Mutations in a minibinder against a peptidoglycan recognition protein

The target was a peptidoglycan recognition protein family domain-containing protein from Bacteroidales.

Target sequence: MIVIHCSATREDRRYALSQLDRDHRARGFHGIGYHFYITMEGRIYLTRSMDVAGAHARGYNYRSLGICYEGGLDPMGRPKDTRTRAQRESLKRLVDRLHYLHGKVRVVGHRELNPYKACPCFDVRAEFATL

Starting binder sequence: MKKLSKKDKEKMEIVLEYYRAMRKGLPDPESPEEEEEYLKKVEKEFKNSGKEGQEKLRKKYGISSADLNEFLTAFLNGDDEKILEFLDKFFPD

The predicted pose of the binder on its target:
């Protein structure tokens, strides 16, 4: 299964990989809990080895890959689909490449596994249902 | 990948099988507490399996762990030019 997240950070700011790493370590993780991070420019970073369970979705970490895009909040801190065009293109490509590697596994948003969250702030199933 | 020839895709598949072999299915734990202990065990087993696969690629093709990271990054970003550079370097035929 692939689980899509946002960093829950404002679209008018940057959230660097070094800050993400520090924040996750402060929560008790051994590093960034997502396997992939997509910056606002659409660059995909490898943030956790695919042979290691993530720390991104309680109860699903051992059977999923976690993808996080930078953003998810408007300048007032309210949930919004803040994905840039480059991030939307990179997210689709990343999912396509992961399906090529591992087969057509299900793609869900974090809020489908945890209904108290707005993350990833867009309808993942509607967007990836035709995959 | 649309820019890769059939021969280039065959070479690429040799490298991709390393990643497929590392992510073999694991039985699901029965509880959250078992999940944490189970994941620690699994990480240890995966590190050992990854070392064997990496050493095989290093011995046969001269591909380092750093080369594999660069390849996977290019593959996931759709950087066909960097993929081709990698393939030309390690599979020159």
């Amino acid at each position: 299964m692939i689980v899509i997240h946002c960093s829950a950070t404002r679209e008018d700011r940057r959230y660097a990989l070094s800050q993400l790493d520090r924040d996750h370590r402060a929560r008790g993780f051994h590093g960034i809990g997502y396997h992939f991070y997509i910056t606002m420019e659409g660059r995909i970073y490898l943030t956790r080895s695919m042979d290691v369970a993530g720390a991104h979705a309680r109860g699903y970490n051992y059977r999923s890959l976690g993808i996080c895009y930078e953003g998810g909040l408007d300048p007032m801190g309210r949930p919004k689909d803040t994905r840039t065009r480059a991030q939307r293109e990179s997210l689709k490509r990343l999912v396509d490449r992961l399906h090529y590697l591992h087969g057509k596994v299900r793609v869900v948003g974090h809020r489908e596994l945890n209904p108290y969250k707005a993350c990833p702030c867009f309808d993942v199933r509607a967007e990836f249902a035709t995959l | 990948m649309k820019k890769l020839s059939k021969k280039d895709k065959e070479k690429m598949e040799i490298v991709l099988e390393y990643y497929r072999a590392m992510r073999k299915g694991l039985p699901d734990p029965e509880s959250p507490e078992e999940e944490e202990e189970y994941l620690k065990k699994v990480e240890k087993e995966f590190k050992n399996s990854g070392k064997e696969g990496q050493e095989k690629l290093r011995k046969k093709y001269g591909i380092s762990s750093a080369d594999l990271n660069e390849f996977l990054t290019a593959f996931l970003n759709g950087d066909d030019e960097k993929i081709l550079e990698f393939l030309d370097k390690f599979f020159p035929d």

All structures and effects were computed, not measured, with each effect resting on how a prediction model rated the interface.

Step 1. L39G, in binder helix 2, was predicted to improve binding. The leucine had rested against target Y62, which glycine only grazed, while binder R23, P29 and E35 gained contacts with target L65, R63 and G59, respectively. Removing the side chain may have let the binder settle closer to this target loop. The mutant became the parent sequence, on which subsequent mutations were made.

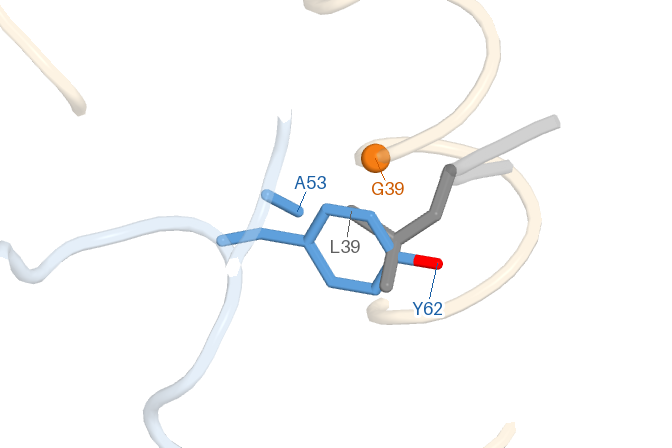
L39G beside target A53 and Y62, with the old side chain in gray, the new residue in orange and target residues in blue. Each close-up shows one of several predicted models, with close polar atoms joined by dashes; only those that persist from model to model count as bonds in the text.

Step 2. L16R and R23M, both in helix 1, were expected to hurt and were dropped. R16 kept the leucine's contacts with target Y100 and L101 and added a hydrogen bond to the Y100 backbone, but binder E13 lost its hold on Y100. M23 still met target H102, yet gave up the arginine's hydrogen bonds to target H35 and the backbone of M50 and V52. Either mutation could have been responsible.

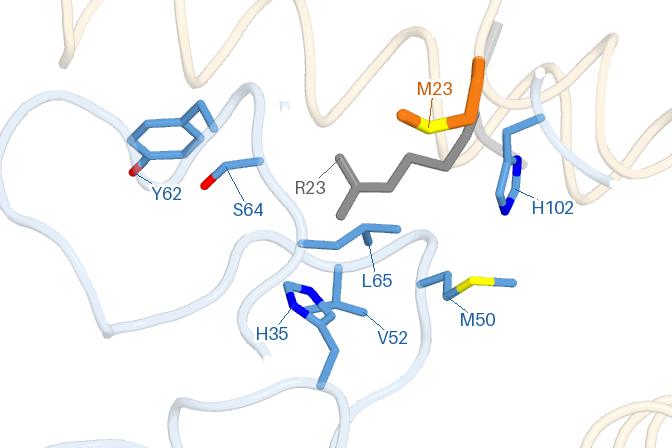
R23M among target H35, M50, V52, L65 and H102.

Step 3. G25H in helix 1 and F46M in helix 2 were together predicted to strengthen binding, and both were kept. Position 25 had no stable target contact before or after, and methionine lay against target D51 as phenylalanine had. Binder R23 gained a hydrogen bond to the target S64 backbone, while binder Y19 left target M50. The contacts at the mutated sites did not explain the gain.

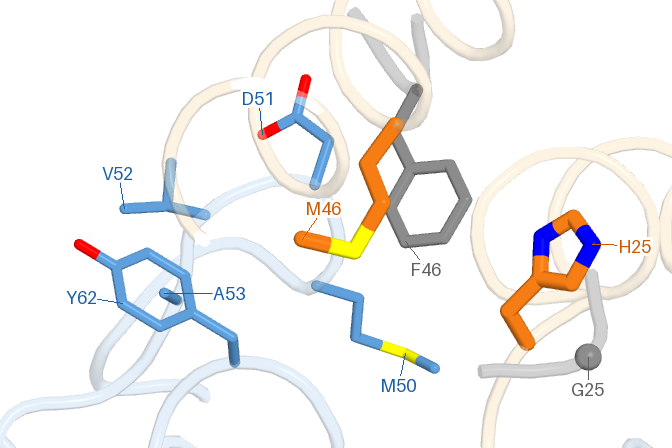
F46M and G25H, shown with target M50, D51, A53 and Y62.

Step 4. The helix 1 pair R20N and M22Y was predicted to be very harmful, so the parent sequence stood. The shorter asparagine kept the hydrogen bond to the backbone of target L101 but not that of Y100. M22 had nestled against target M50 and D51, whereas tyrosine found no lasting contact, and binder R23 lost its bonds to the target backbone. A rigid ring may fit poorly where flexible methionine lay, though its effect was not isolated.

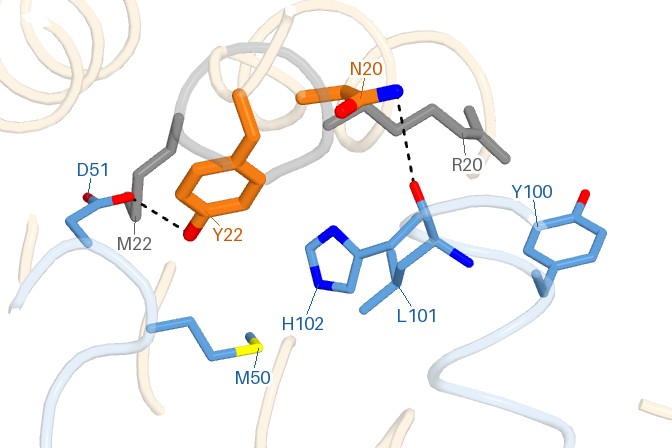
R20N and M22Y with target M50, D51, Y100 and L101.

Step 5. R20F in helix 1, S31V in the following loop and Y38R in helix 2 were expected to reduce affinity and were set aside. Phenylalanine still touched target L101 but could not replace arginine's hydrogen bonds to the Y100 and L101 backbone. Y38 had leaned on target R63, and arginine put a like charge there, a plausible source of repulsion. Position 31 stayed peripheral.

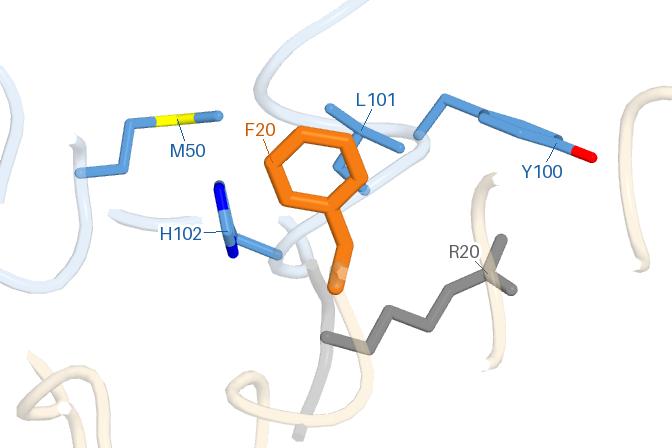
R20F near target Y100, L101 and H102.

Step 6. R23M with the helix 2 mutation E43Q was predicted to be harmless but of no benefit, leaving the parent sequence unchanged. M23 lost arginine's hydrogen bonds to the backbone of target M50 and S64, and instead lay among M50, L101 and H102. Q43 only skimmed the target, losing glutamate's bond to the A53 backbone. New nonpolar contact may have balanced the lost polar bonds, or one mutation may have masked the other.

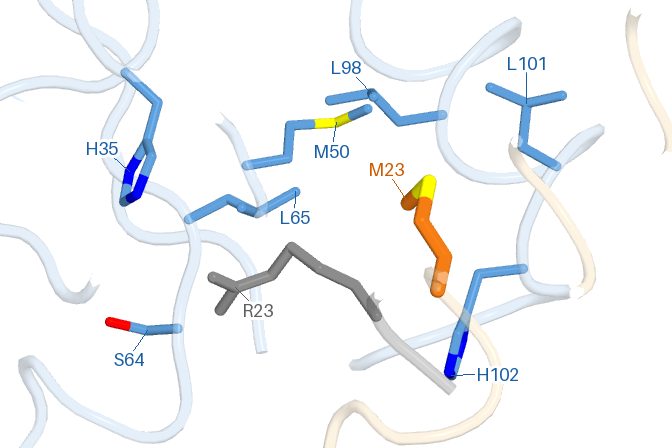
R23M with target M50, S64, L101 and H102.

Step 7. Combining R23F, Y38E and L72E was predicted to weaken binding sharply, and none was kept. F23 sat against target M50, L65 and H102 without arginine's hydrogen bonds, and E38 lost the tyrosine's contact with target R63 despite its complementary charge. In helix 3, E72 took over the leucine's place against target L46 and M50. A carboxylate on that nonpolar surface was probably costly, although any of these mutations could have contributed.

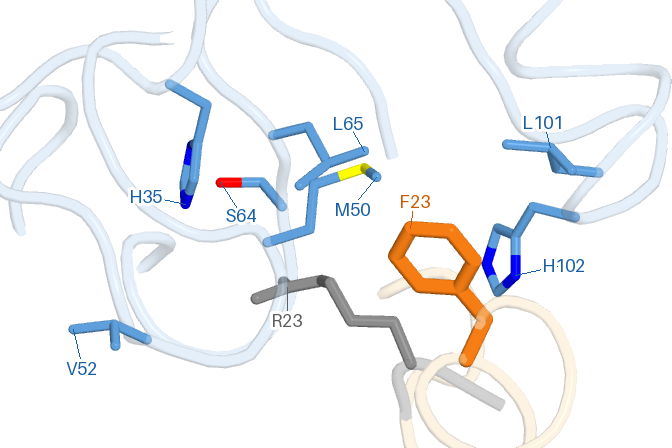
R23F among target M50, S64, L65 and H102.

Step 8. E43Q, now paired with L76V in helix 3, was expected to enhance affinity, and both entered the parent sequence. This time Q43 hydrogen-bonded to the backbone of target D51 as well as A53; an amide can donate hydrogen bonds, which a carboxylate cannot. V76 kept the leucine's contacts with target F36 and L94, added I44, and bonded through its backbone to target R93. Neither mutation could be credited alone.

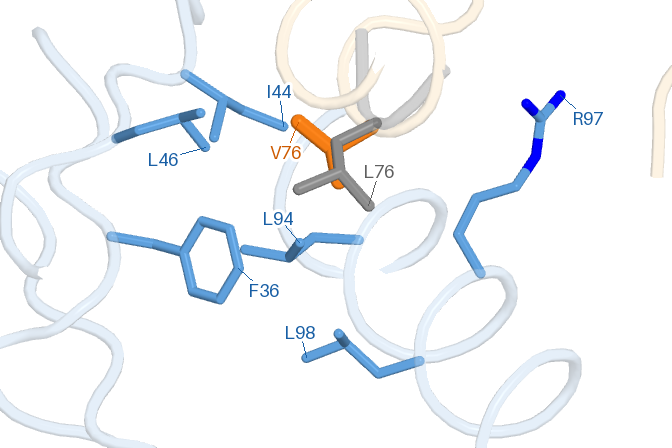
L76V beside target F36, I44 and L94.

Step 9. V76A was predicted to leave binding about the same, and valine was retained. Alanine still reached target F36 but lost I44, L94 and the backbone bond to R93. Elsewhere, binder D80 formed a salt bridge with target R97, and binder D28 engaged target R106. Either those gains compensated or position 76 needed little bulk.

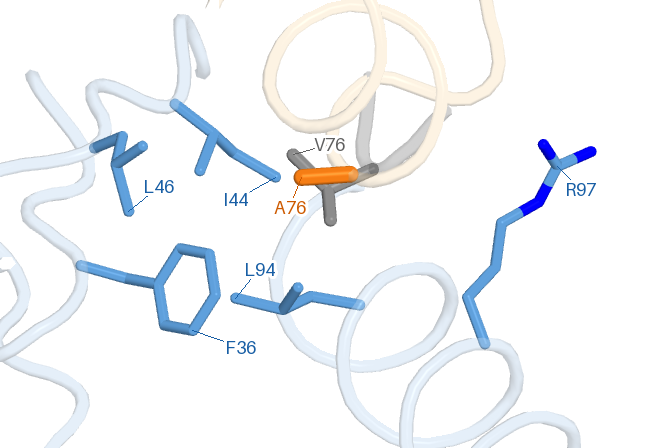
V76A with target F36, I44, L94 and R97.

Step 10. M22Y with F75Q was expected to hurt badly and was discarded. In the parent sequence, M22 covered target M50 and D51, while F75 in helix 3 lay against target R97 and L101. The mutant could not be placed reliably on the target, so its contacts were unknown. Altering both hydrophobic residues may have removed too much support.

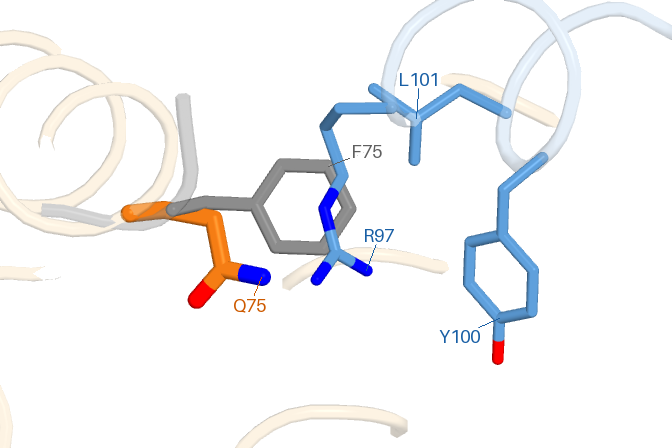
F75Q shown with target R97, Y100 and L101.

Step 11. R20K alone was predicted to be neutral, and arginine stayed. Lysine lay along target Y100 and L101 without arginine's hydrogen bonds to their backbone, so those bonds appeared dispensable. A long, positively charged side chain may be what suits this end of the target helix, where backbone carbonyls tend to be exposed.

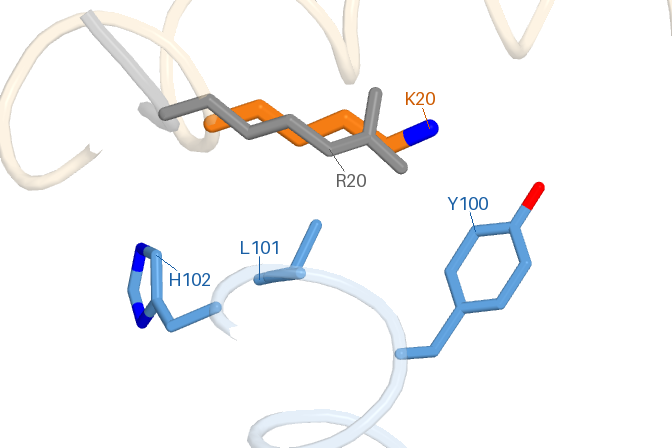
R20K next to target Y100, L101 and H102.

Step 12. E30A in the loop after helix 1 and T73V in helix 3 were predicted to impair binding and were not kept. Position 30 had no stable target contact in either form, and position 73 only brushed target R43, I44 and L46. Local contacts thus gave no explanation, although binder L26 lost its backbone pairing with target M1 and its contacts with target S64 and H102.

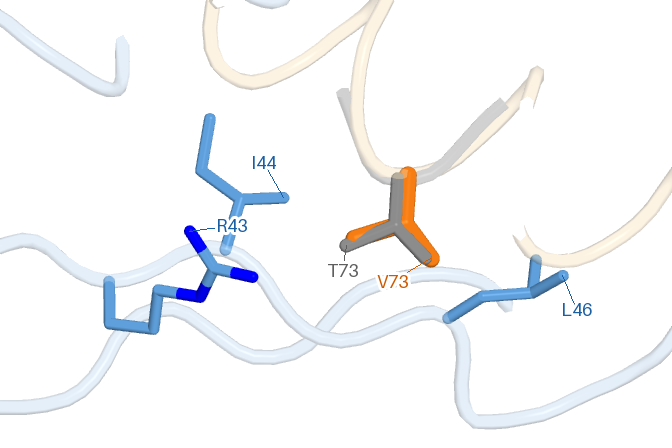
T73V near target R43, I44 and L46.

Step 13. E13D and P27K in helix 1, together with L72F, were predicted to be helpful, and all were carried forward. Leucine had reached only target L46, whereas F72 spanned F36, L46, M50 and L101. D13 preserved the hydrogen bond to target Y100, and K27 loosened the proline's contact with target V105. Binder E30 also gained a salt bridge to target R106. Fuller coverage of the hydrophobic patch was a likely contributor, but L72F was not tested alone.

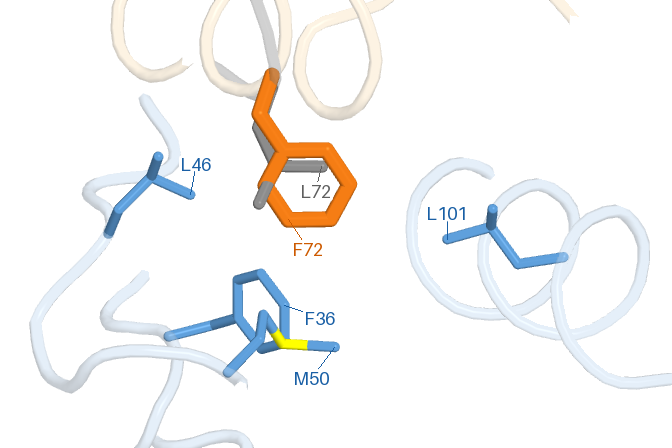
L72F among target F36, L46, M50 and L101.

Step 14. L16H, E34R and Y38R were expected to reduce affinity greatly, and the parent sequence was retained. From the loop before helix 2, E34 had formed a salt bridge with target R63 and hydrogen bonds to the backbone of N61 and Y62; arginine held none of these. R38 largely lost the tyrosine's contact with R63, while H16 stayed against target Y100 and L101. Bringing positive charges toward R63 seemed the main problem.

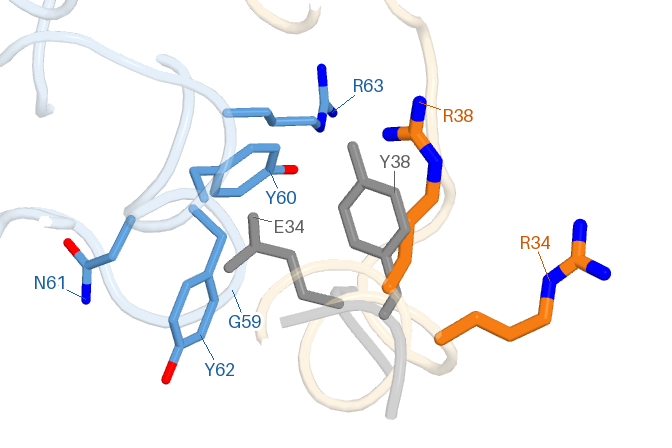
E34R and Y38R with the target loop from G59 to R63.

Step 15. The reversion D13E, combined with R20Q, was predicted to weaken binding and was dropped. Both acids at position 13 made the same contacts with target Y100. Q20 still touched target L101 but lacked arginine's charge and its bond to that backbone. Since lysine had been tolerated without the bond, the missing charge was the more plausible cause.

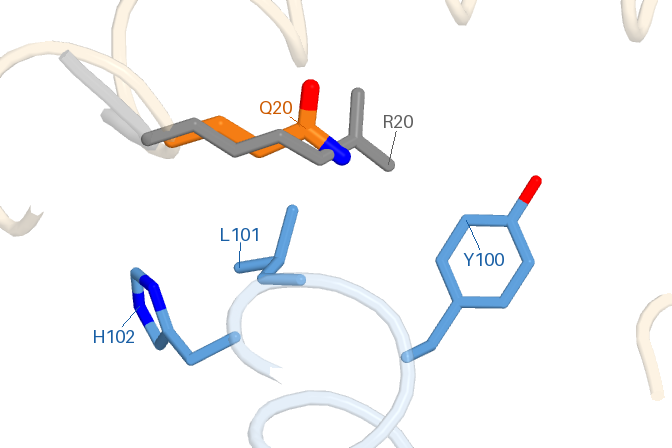
R20Q beside target Y100, L101 and H102.

Step 16. H25A, G39R and Q43E were together predicted to impair binding severely, and none was adopted. E43 lost glutamine's hydrogen bonds to the backbone of target D51 and A53, and both it and R39 pressed against target Y62. Position 25 remained marginal, while binder R23 lost its bonds to target H35, M50 and V52. Renewed bulk at position 39 may have undone the fit gained in step 1.

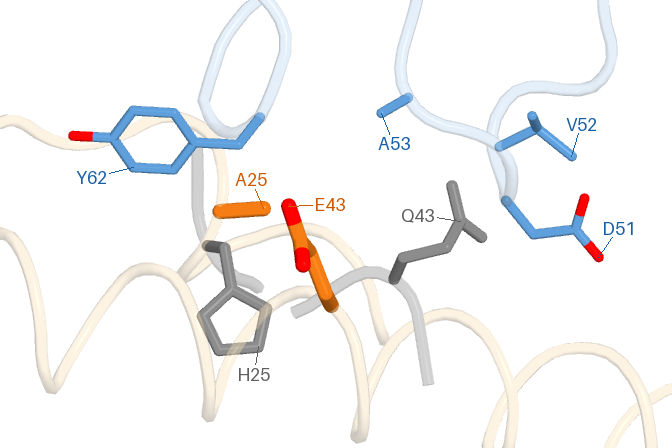
Q43E and H25A with target D51, V52, A53 and Y62.

Step 17. L26R near the end of helix 1 and E33V in the next loop were expected to hurt substantially and were rejected. L26 had tucked against target S64, L65 and H102, its backbone paired with that of target M1. Arginine lost all of this and met target Y62 and R63 instead. Because E33 had only grazed target G59, losing the leucine probably mattered more.

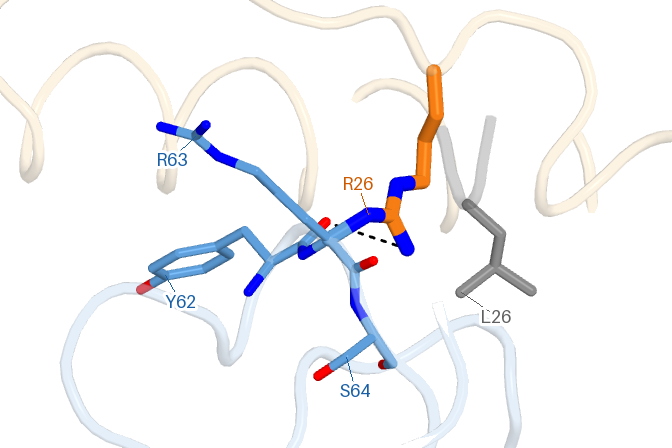
L26R near target Y62, R63 and S64, with the old binder laid onto the new pose.

Step 18. M1F at the binder's N terminus and M46Y in helix 2 were predicted to be strongly harmful and were not kept. F1 contacted target R97 and Y100 as methionine had, while Y46 kept target D51 but lost A53. Binder R23, P29 and E30 also lost polar links to target H35, R63 and R106, respectively. The rings may have shifted the binder, but the local changes hardly explained so large an effect.

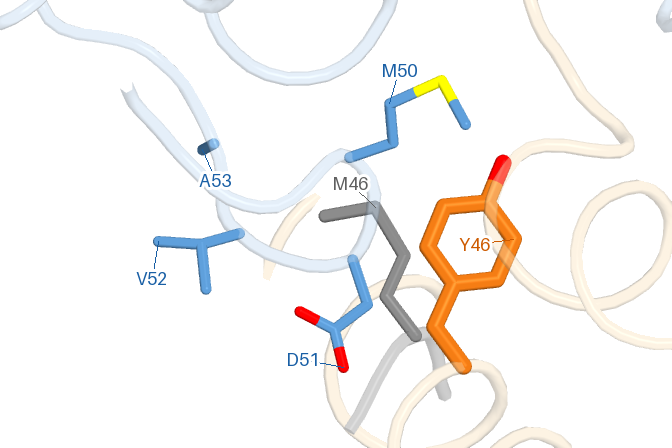
M46Y beside target M50, D51, V52 and A53.

The best design overall came from step 13 and carried E13D, G25H, P27K, L39G, E43Q, F46M, L72F and L76V. It was predicted to bind far better than the starting design, with a confidently modelled interface.

Final binder sequence: MKKLSKKDKEKMDIVLEYYRAMRKHLKDPESPEEEEEYGKKVQKEMKNSGKEGQEKLRKKYGISSADLNEFFTAFVNGDDEKILEFLDKFFPD

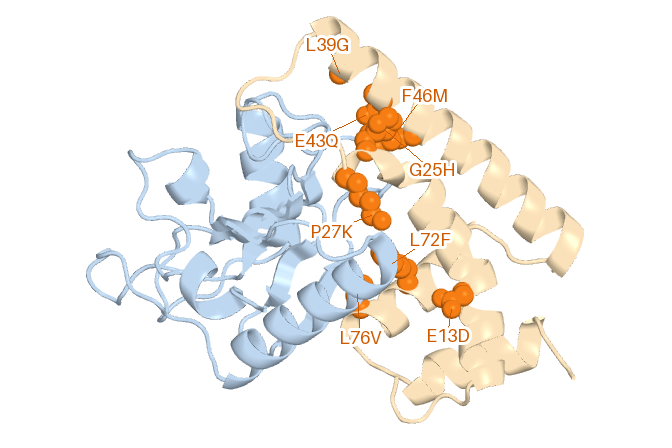
The whole final complex, with the target in pale blue, the binder in pale orange and side chains that differ from the start as orange spheres.

The predictions favored nonpolar side chains over the target's hydrophobic surface. Binder F72 covered target F36, L46, M50 and L101, binder L16 and F75 met target Y100 and L101, and a small residue sufficed at position 76. Flexible methionines at 22 and 46 suited the region around target D51, as leucine at 26 suited target L65 and H102.

The favored polar contacts often involved the target's backbone. Binder Q43 bonded to that of D51 and A53, and binder E34 to that of N61 and Y62 while pairing with target R63. Binder R23 reached target H35 and nearby backbone, though methionine was tolerated there in one pairing. Position 20 did best with arginine or lysine, and position 39, beside target Y62, with glycine.

Most mutations were made in groups, so individual cautions are inferences. The predictions favored avoiding positive charge at binder positions 34 and 38, charged replacements at 26 and 72, tyrosine at 22 and 46, uncharged residues at 20, and bulk at 39.